A phenylalanine sits among leucines, a methionine and an isoleucine on a helical face of the Pit accessory protein from Jeotgalibaca dankookensis, with glutamates and lysines around them. This was the target site for a 67-residue minibinder.

Target sequence: MCSTLLKKKKRKILLILELLRNFSLLMAEATDFLAANLKNYQLDELENELNEMKKIEVVANDKKQATLDFLYQDFLPPIERPDILEITQALNTLLGTVSSDILARLDRYQVKTIEPDVFVLVEVLKQGSDKTLALTKELIHFKHPEKLLALMKDINSLVRRGYALHHQAIKKMMHNENDAIVVFSYSNIYEGFNRSWHALERLTRAVEAMIIQNT

Starting binder: SEFVDIIETAKNKDELFKKFKPLYEEKKKEYGGDERFKRRERFLFYLARFVFDFDEEEFKKFPKKFQ

Structure prediction before any mutation:
């Protein structure tokens, strides 16, 4: 009776956490794919690649949302629904940045060559994606949060590094670059990475709130 | 691409493999040595894994299932 309902709630929580983990796995792979695209950058193929990645992003987001809607139809899980929503929205932004937004900015500005600082930012983004995957794998242990708190600290450190690298990239460009169109274009490219730092901050705040609410 | 369309529209795992395999064999024959194709192939496998809820044991078999 009550035991049977409790087992159903526990199973749905595990399914939600598994969904978030699997979405993070896809996002981490998308970051590897972004890195590869930038290493073998071909401006004339960029529009086709962007269209493909936007479609992939839509398919992935549609599946994620449909699964969440199904799991919520009967009851709320013990993890507060707003906390899951905030985690999900942060993951949505991360996937969008790595799958399509950086490419969209490169296409919009018809960037012919990738500046070296972009590869440094992608490496931080890759580390952030890997830590995000580790974090979502650990969400099941939210009642004993030592590993979660350590992973959140690591992510917050990567965020500070990401903003510092953005600051240095802009400063270097203002000192060394004479072409205003290049400065404008790359200012917008670098801002695309800042969306990821914001999403990582949002993610760690949502997980922190979840821990506080449930301990 | 036709791969994403198949992943989006296939009704189940069996239909996915049936439609995906011949297209994959065709494209691998044409582009198999290309590093860009190899990376896209891997990403498409992870998308299919996510959409159809393949577990780790099932996912490990993807190279054989799609060849």

All structures and binding outcomes here are computational estimates, and none was measured. The binder's third helix lay along the site, placing Phe43 against target Phe33, while its first helix touched target Lys55, Ile56 and Val59. Each mutant was made from, and compared with, the best design so far, called the parent sequence.

## Mutant 1: E8Q, Y46R

With E8Q and Y46R, computed binding went down. Binder Gln8 rested on target Val59 as the glutamate had. Tyr46 had covered target Leu25 and Glu29, whereas arginine reached only Glu29, so lost nonpolar packing may have contributed.

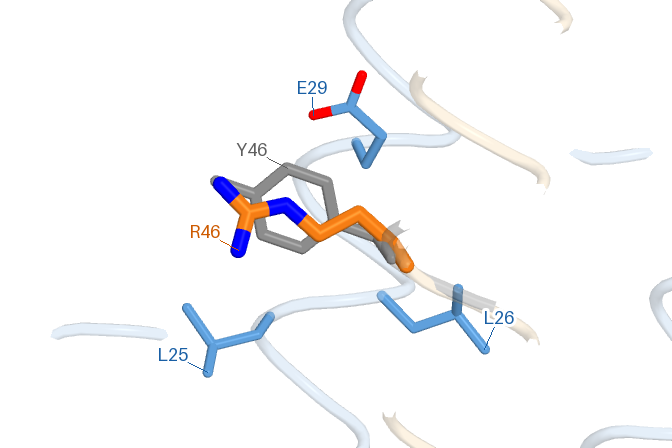
Y46R beside target Leu25, Leu26 and Glu29, with the old side chain gray, the new one orange and target residues blue. The close-ups each come from a single predicted structure, whose polar contacts are dashed; the text counts only contacts that most of the models share.

## Mutant 2: Y46R, E57K

Pairing Y46R with E57K was predicted to diminish binding greatly. This time binder Arg46 kept both of the tyrosine's partners and formed a salt bridge with target Glu29. Binder position 57 made no lasting contact in either form, and Phe43 lost touch with target Phe33. The contacts do not readily explain so large a drop.

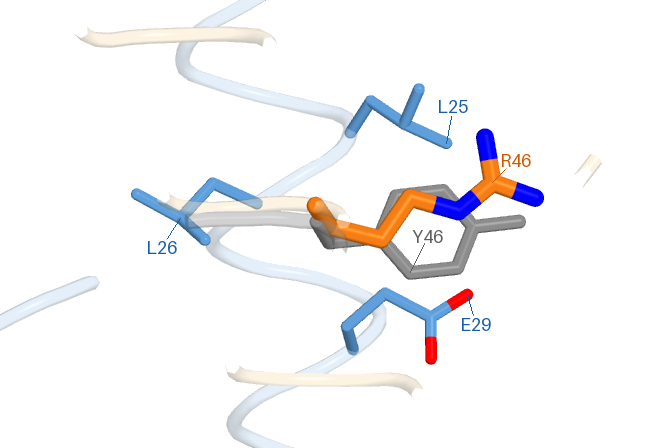
Y46R with target Leu25, Leu26 and Glu29.

## Mutant 3: V4I, F43L

V4I and F43L together improved predicted binding. The larger Ile4 kept target Lys55 and Ile56 and also reached Glu52. Leu43 gave up target Leu26 but still nestled against Glu29, Ala30, Phe33, Met53 and Ile56, a mostly nonpolar pocket suited to a branched hydrocarbon. Binder Leu47 gained target Val59, while Asp5 lost its salt bridge to target Lys55. Neither edit could be credited alone, and both entered the parent sequence.

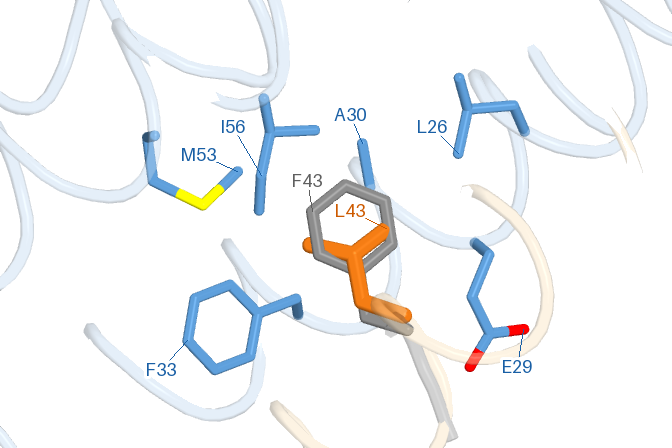
F43L among target Leu26, Glu29, Ala30, Phe33, Met53 and Ile56.

## Mutant 4: E8I, L43K

The predicted effect of E8I with L43K was strongly negative. No reliable complex emerged, so the new contacts were unknown. Binder Glu8 had merely leaned on target Val59, but Leu43 had filled the pocket by target Phe33. Burying a charged lysine there was the likelier problem.

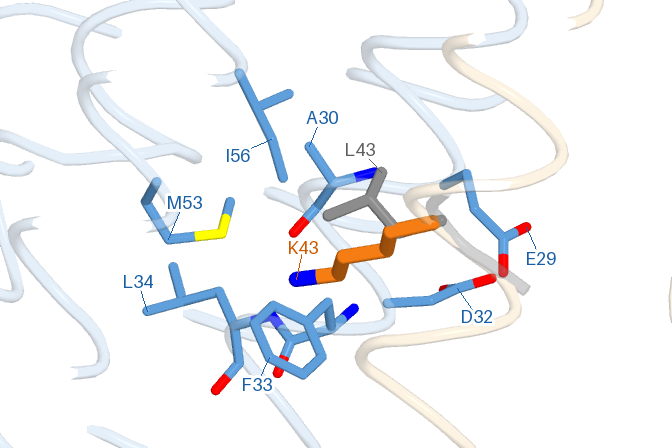
L43K laid onto the parent's pose, with target Glu29, Ala30, Asp32, Phe33, Leu34, Met53 and Ile56.

## Mutant 5: E8K, L43V, Y46R, F50L

Combining E8K, L43V, Y46R and F50L reduced predicted binding. The shorter Val43 no longer reached target Ala30 or Met53, and Leu50 lost target Leu19 and Lys64, which the phenylalanine had touched. Lys8 stayed on target Val59, and Arg46 gained target Leu26 and a salt bridge to Glu29. Poorer filling of the pocket may have outweighed those gains.

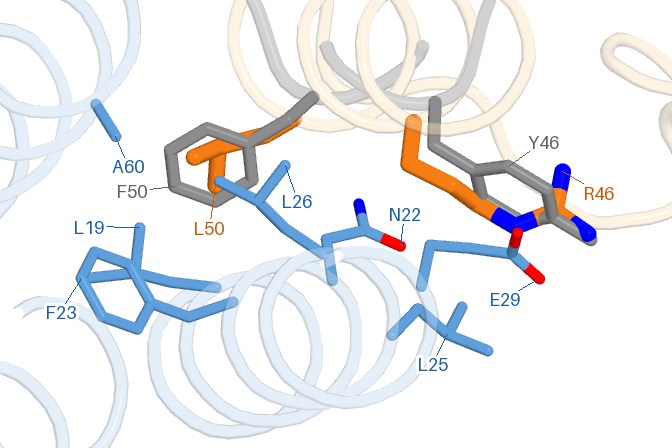
F50L and Y46R with target Leu19, Asn22, Phe23, Leu25, Leu26, Glu29 and Ala60.

## Mutant 6: R39A, L43A, Y46R, F50L

Computed binding also fell with R39A, L43A, Y46R and F50L. Ala43 retained only target Met53, and Leu50 only Ala60. Ala39 traded target Ala36 for Asp32, while Arg46 traded Glu29 for Leu26. Binder Arg42 and Arg49 formed new salt bridges, to target Asp32 and Glu18 respectively, but these apparently could not replace the lost nonpolar contact.

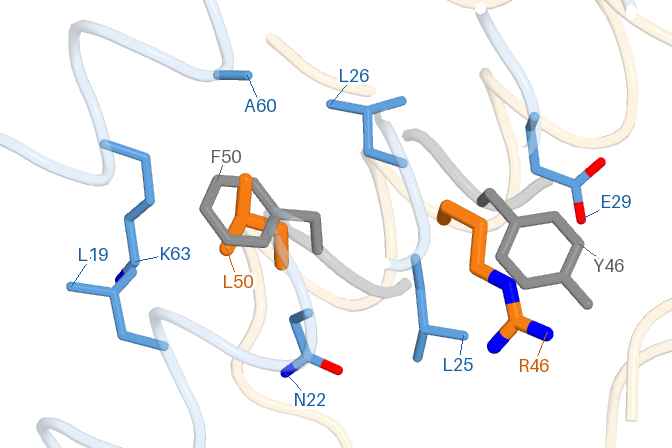
F50L and Y46R with target Leu19, Asn22, Leu25, Leu26, Glu29, Ala60 and Lys63.

## Mutant 7: L43E, L47H, D53G, E56H

L43E, L47H, D53G and E56H were predicted to impair binding severely. The mutant had no dependable placement on the target. In the parent sequence, Leu43 had occupied the pocket, Leu47 had covered target Leu26, Ile56, Val59 and Ala60, and Asp53 had paired with target Lys63; binder Glu56 had no stable partner. Making both leucines polar probably left the target's greasy surface unmatched.

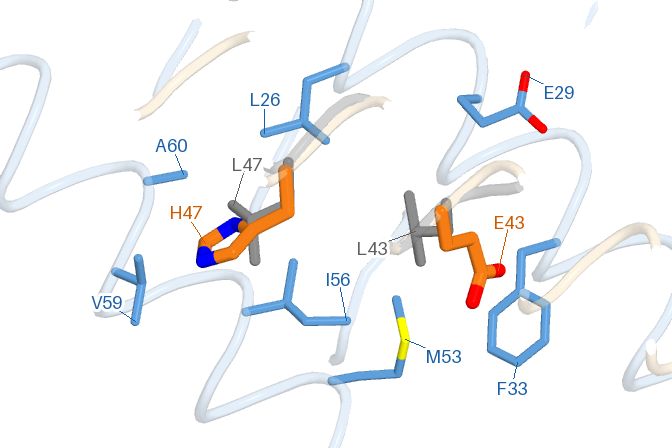
L43E and L47H laid onto the parent's pose, with target Leu26, Glu29, Phe33, Met53, Ile56, Val59 and Ala60.

## Mutant 8: I4V, F50L

After I4V and F50L, predicted binding was essentially unchanged. Val4 touched only target Lys55, and Leu50 held target Asn22, Phe23 and Ala60 while releasing Leu19, Lys63 and Lys64. Elsewhere, binder Tyr46 gained target Leu26 and Arg49 hydrogen-bonded to target Asn22, perhaps compensating. Smaller hydrophobic residues seemed tolerable here, but the parent sequence was kept.

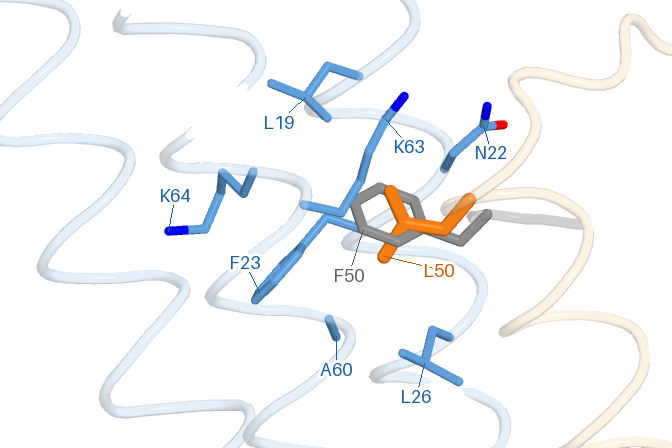
F50L among target Leu19, Asn22, Phe23, Leu26, Ala60, Lys63 and Lys64.

## Mutant 9: D5N, E56D

D5N and E56D left computed binding about level. Binder position 5 had no steady partner before or after. Asp56, unlike the glutamate, formed a salt bridge with target Arg21. Such peripheral ion pairs compete with water, which may be why no benefit appeared.

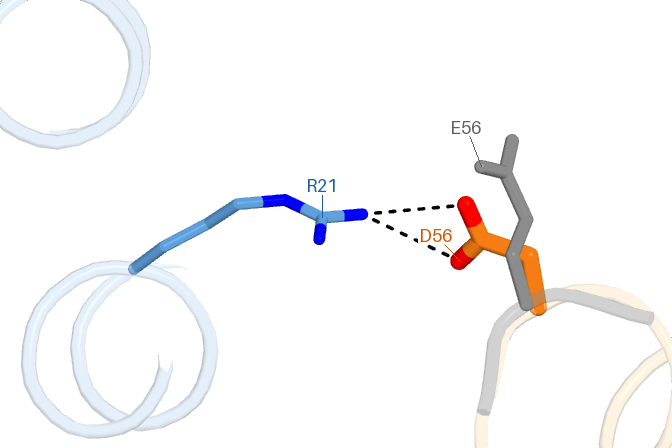
E56D with target Arg21.

## Mutant 10: R42N, F50D

For R42N with F50D, the predicted effect was negative. Asn42 replaced a salt bridge to target Glu29 with a hydrogen bond, although binder Arg39 took up the ion pairing. Asp50 only grazed target Asn22 and Lys63, abandoning the Leu19, Phe23 and Ala60 surface that the ring had covered. Binder Val51 also lost its backbone hydrogen bond to target Lys63. A short, charged side chain seemed ill suited to this patch.

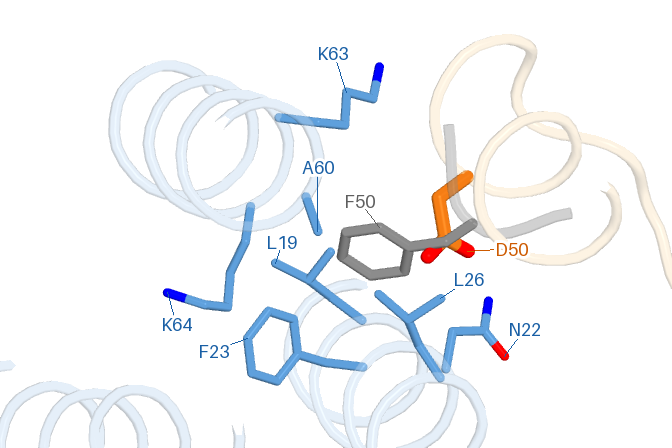
F50D among target Leu19, Asn22, Phe23, Leu26, Ala60, Lys63 and Lys64.

## Mutant 11: L47P, F50H

Computed binding dropped sharply with L47P and F50H. No trustworthy pose was obtained. Leu47 and Phe50 had covered adjoining nonpolar ground, from target Ile56 to Phe23. Proline tends to break helices and histidine is more polar than phenylalanine, so either could have disrupted it.

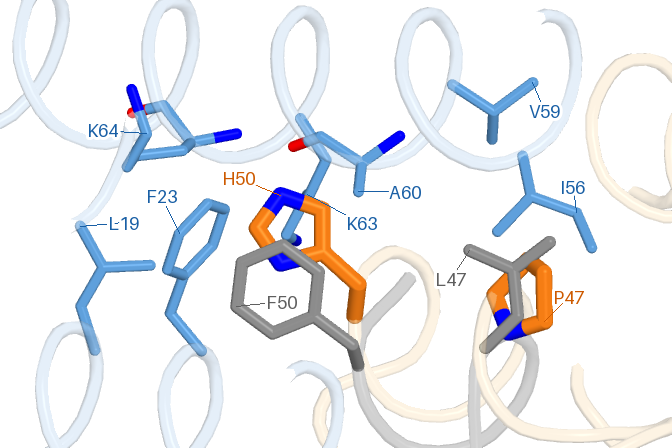
F50H and L47P laid onto the parent's pose, with target Leu19, Phe23, Ile56, Val59, Ala60, Lys63 and Lys64.

## Mutant 12: D5K, R39A, L43F, L44Y

The set D5K, R39A, L43F and L44Y was predicted to diminish binding. Phe43 regained target Leu26, and Tyr44 added a hydrogen bond to target Glu52 while keeping the leucine's contact with Ile56. However, Ala39 lost target Ala36, Ile4 lost target Lys55, and Lys5 found no partner. Extra aromatic bulk brought no net benefit in this combination, though the responsible edit remained uncertain.

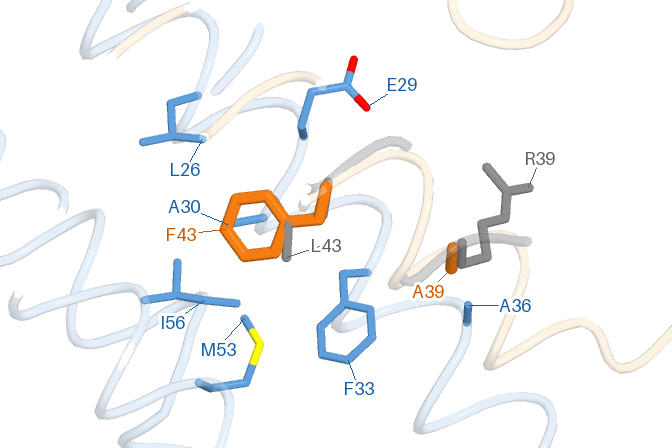
L43F and R39A with target Leu26, Glu29, Ala30, Phe33, Ala36, Met53 and Ile56.

## Mutant 13: K19R, Y46R, R49A, P63V

K19R, Y46R, R49A and P63V were predicted to boost binding. Binder Arg49 had sat close to the like-charged target Arg21, and alanine removed that encounter. Arg46 lay along target Leu25, Leu26 and Glu29, adding Leu26 to the tyrosine's contacts, and binder Arg36 gained target Asn40. Binder positions 19 and 63 had no lasting target contact.

Every earlier mutant with Y46R had retained Arg49 and fared worse, so relief of repulsion is a plausible explanation, though it was never isolated. All four edits joined the parent sequence.

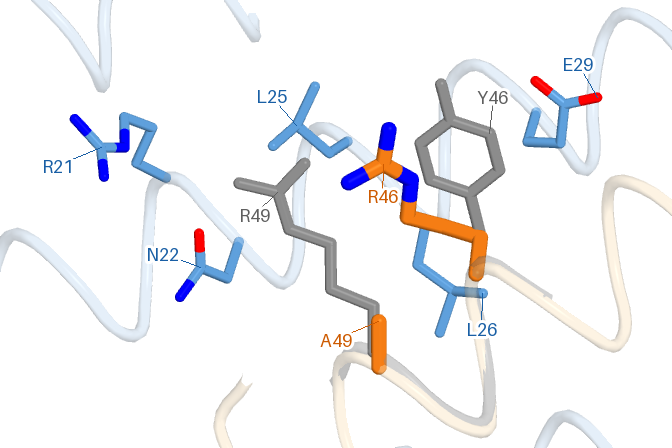
Y46R and R49A with target Arg21, Asn22, Leu25, Leu26 and Glu29.

## Mutant 14: E8Q, F59H

E8Q with F59H made little difference to predicted binding. Gln8 lay on target Val59 just as glutamate had, suggesting that this contact needed no charge. Binder position 59 made no persistent contact with either side chain.

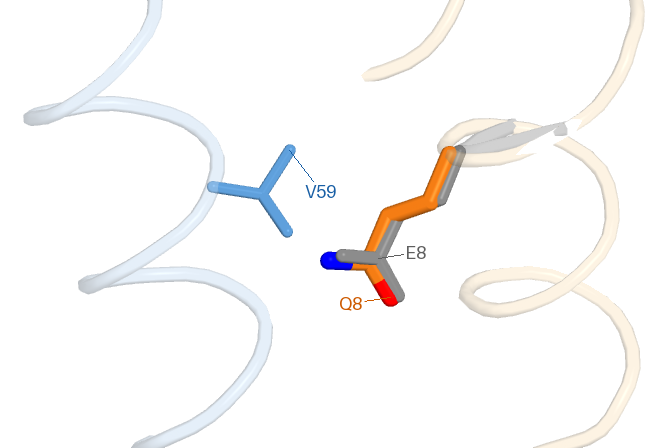
E8Q with target Val59.

## Mutant 15: E25Q, K60E

The predicted effect of E25Q and K60E was neutral. Neither binder position engaged the target before or after, which probably explains why changing their charges mattered so little.

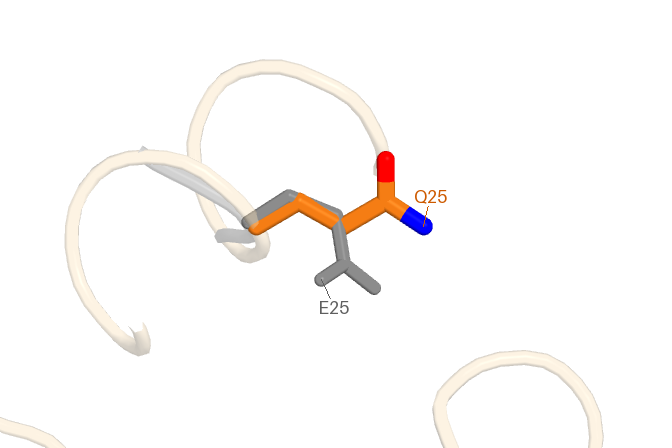
E25Q, with no target residue near enough to be drawn.

## Mutant 16: E35Q, L44H, V51I, D53S

With E35Q, L44H, V51I and D53S, predicted binding was greatly reduced. Ser53 lost the salt bridge to target Lys63 and only brushed target Glu18 and Asn22. His44 hydrogen-bonded to target Glu52 but set a polar ring against Ile56, where leucine had been. Ile51 kept its backbone hydrogen bond and added packing on target Val59 and Lys63, while Gln35 lost a faint contact with target Asn40. The edits at 44 and 53 were the likeliest causes.

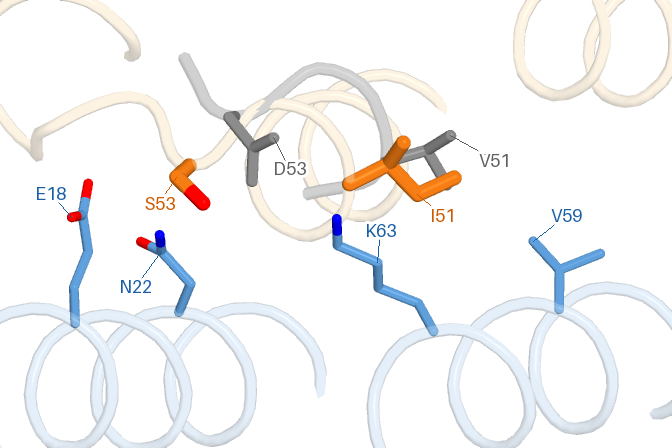
V51I and D53S with target Glu18, Asn22, Val59 and Lys63.

## Mutant 17: E35L, R36S, L43H, R46F

E35L, R36S, L43H and R46F sent computed binding far down. The complex could not be modelled with confidence. Binder Glu35 had hardly touched the target, but Arg36 had paired with target Glu45, and Arg46 had spanned target Leu25, Leu26 and Glu29. Losing these arginines may have hurt, as may placing a polar histidine in the pocket that Leu43 had filled.

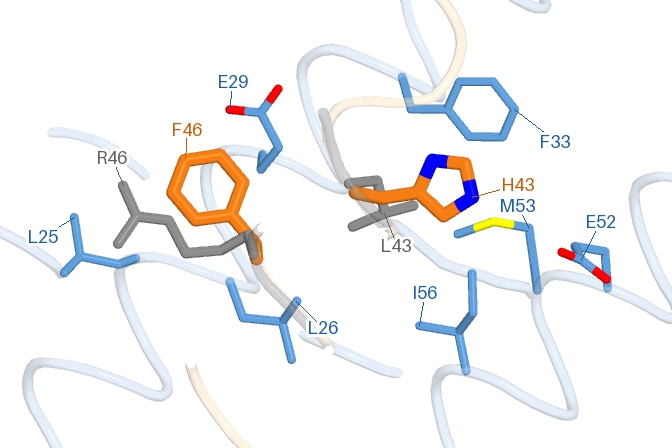
L43H and R46F laid onto the parent's pose, with target Leu25, Leu26, Glu29, Phe33, Glu52, Met53 and Ile56.

## The resulting design

The best design was mutant 13, which differed from the start by V4I, K19R, F43L, Y46R, R49A and P63V. Its interface was modelled with confidence, and its predicted binding was far better than that of the starting binder.

Final binder: SEFIDIIETAKNKDELFKRFKPLYEEKKKEYGGDERFKRRERLLFRLAAFVFDFDEEEFKKFVKKFQ

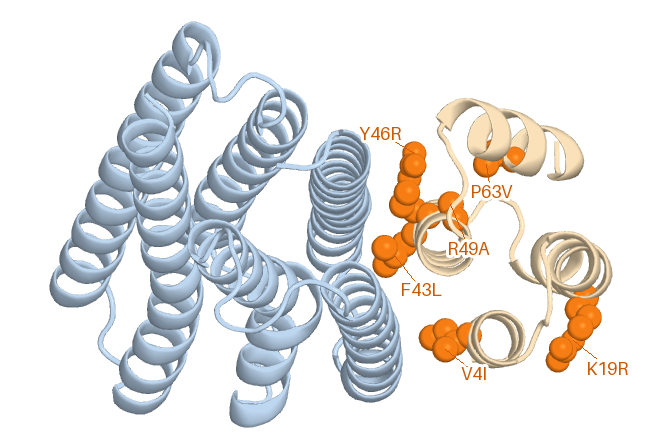
The whole final complex, with the target pale blue, the binder pale orange and side chains that differ from the start as orange spheres.

The predictions favored a hydrophobic stripe on the binder's third helix: Leu43 against target Phe33, Met53 and Ile56, Leu44 and Leu47 around target Ile56, and phenylalanine, or possibly leucine, at 50 beside target Phe23 and Ala60. Ile4 extended this packing from the first helix.

Around the stripe, they favored complementary charges. Binder Arg36, Arg39, Arg40 and Arg42 paired with target Glu45, Asp32, Glu49 and Glu29 respectively, and binder Asp53 with target Lys63. Arg46 was favored only in a combination that included Ala49, which left no opposing positive charge beside target Arg21.

Although edits were always tested in groups, the predictions argued against polar or charged residues at binder positions 43, 44, 47 and 50, small side chains at 43, proline within the contact helix, and removal of the flanking salt bridges.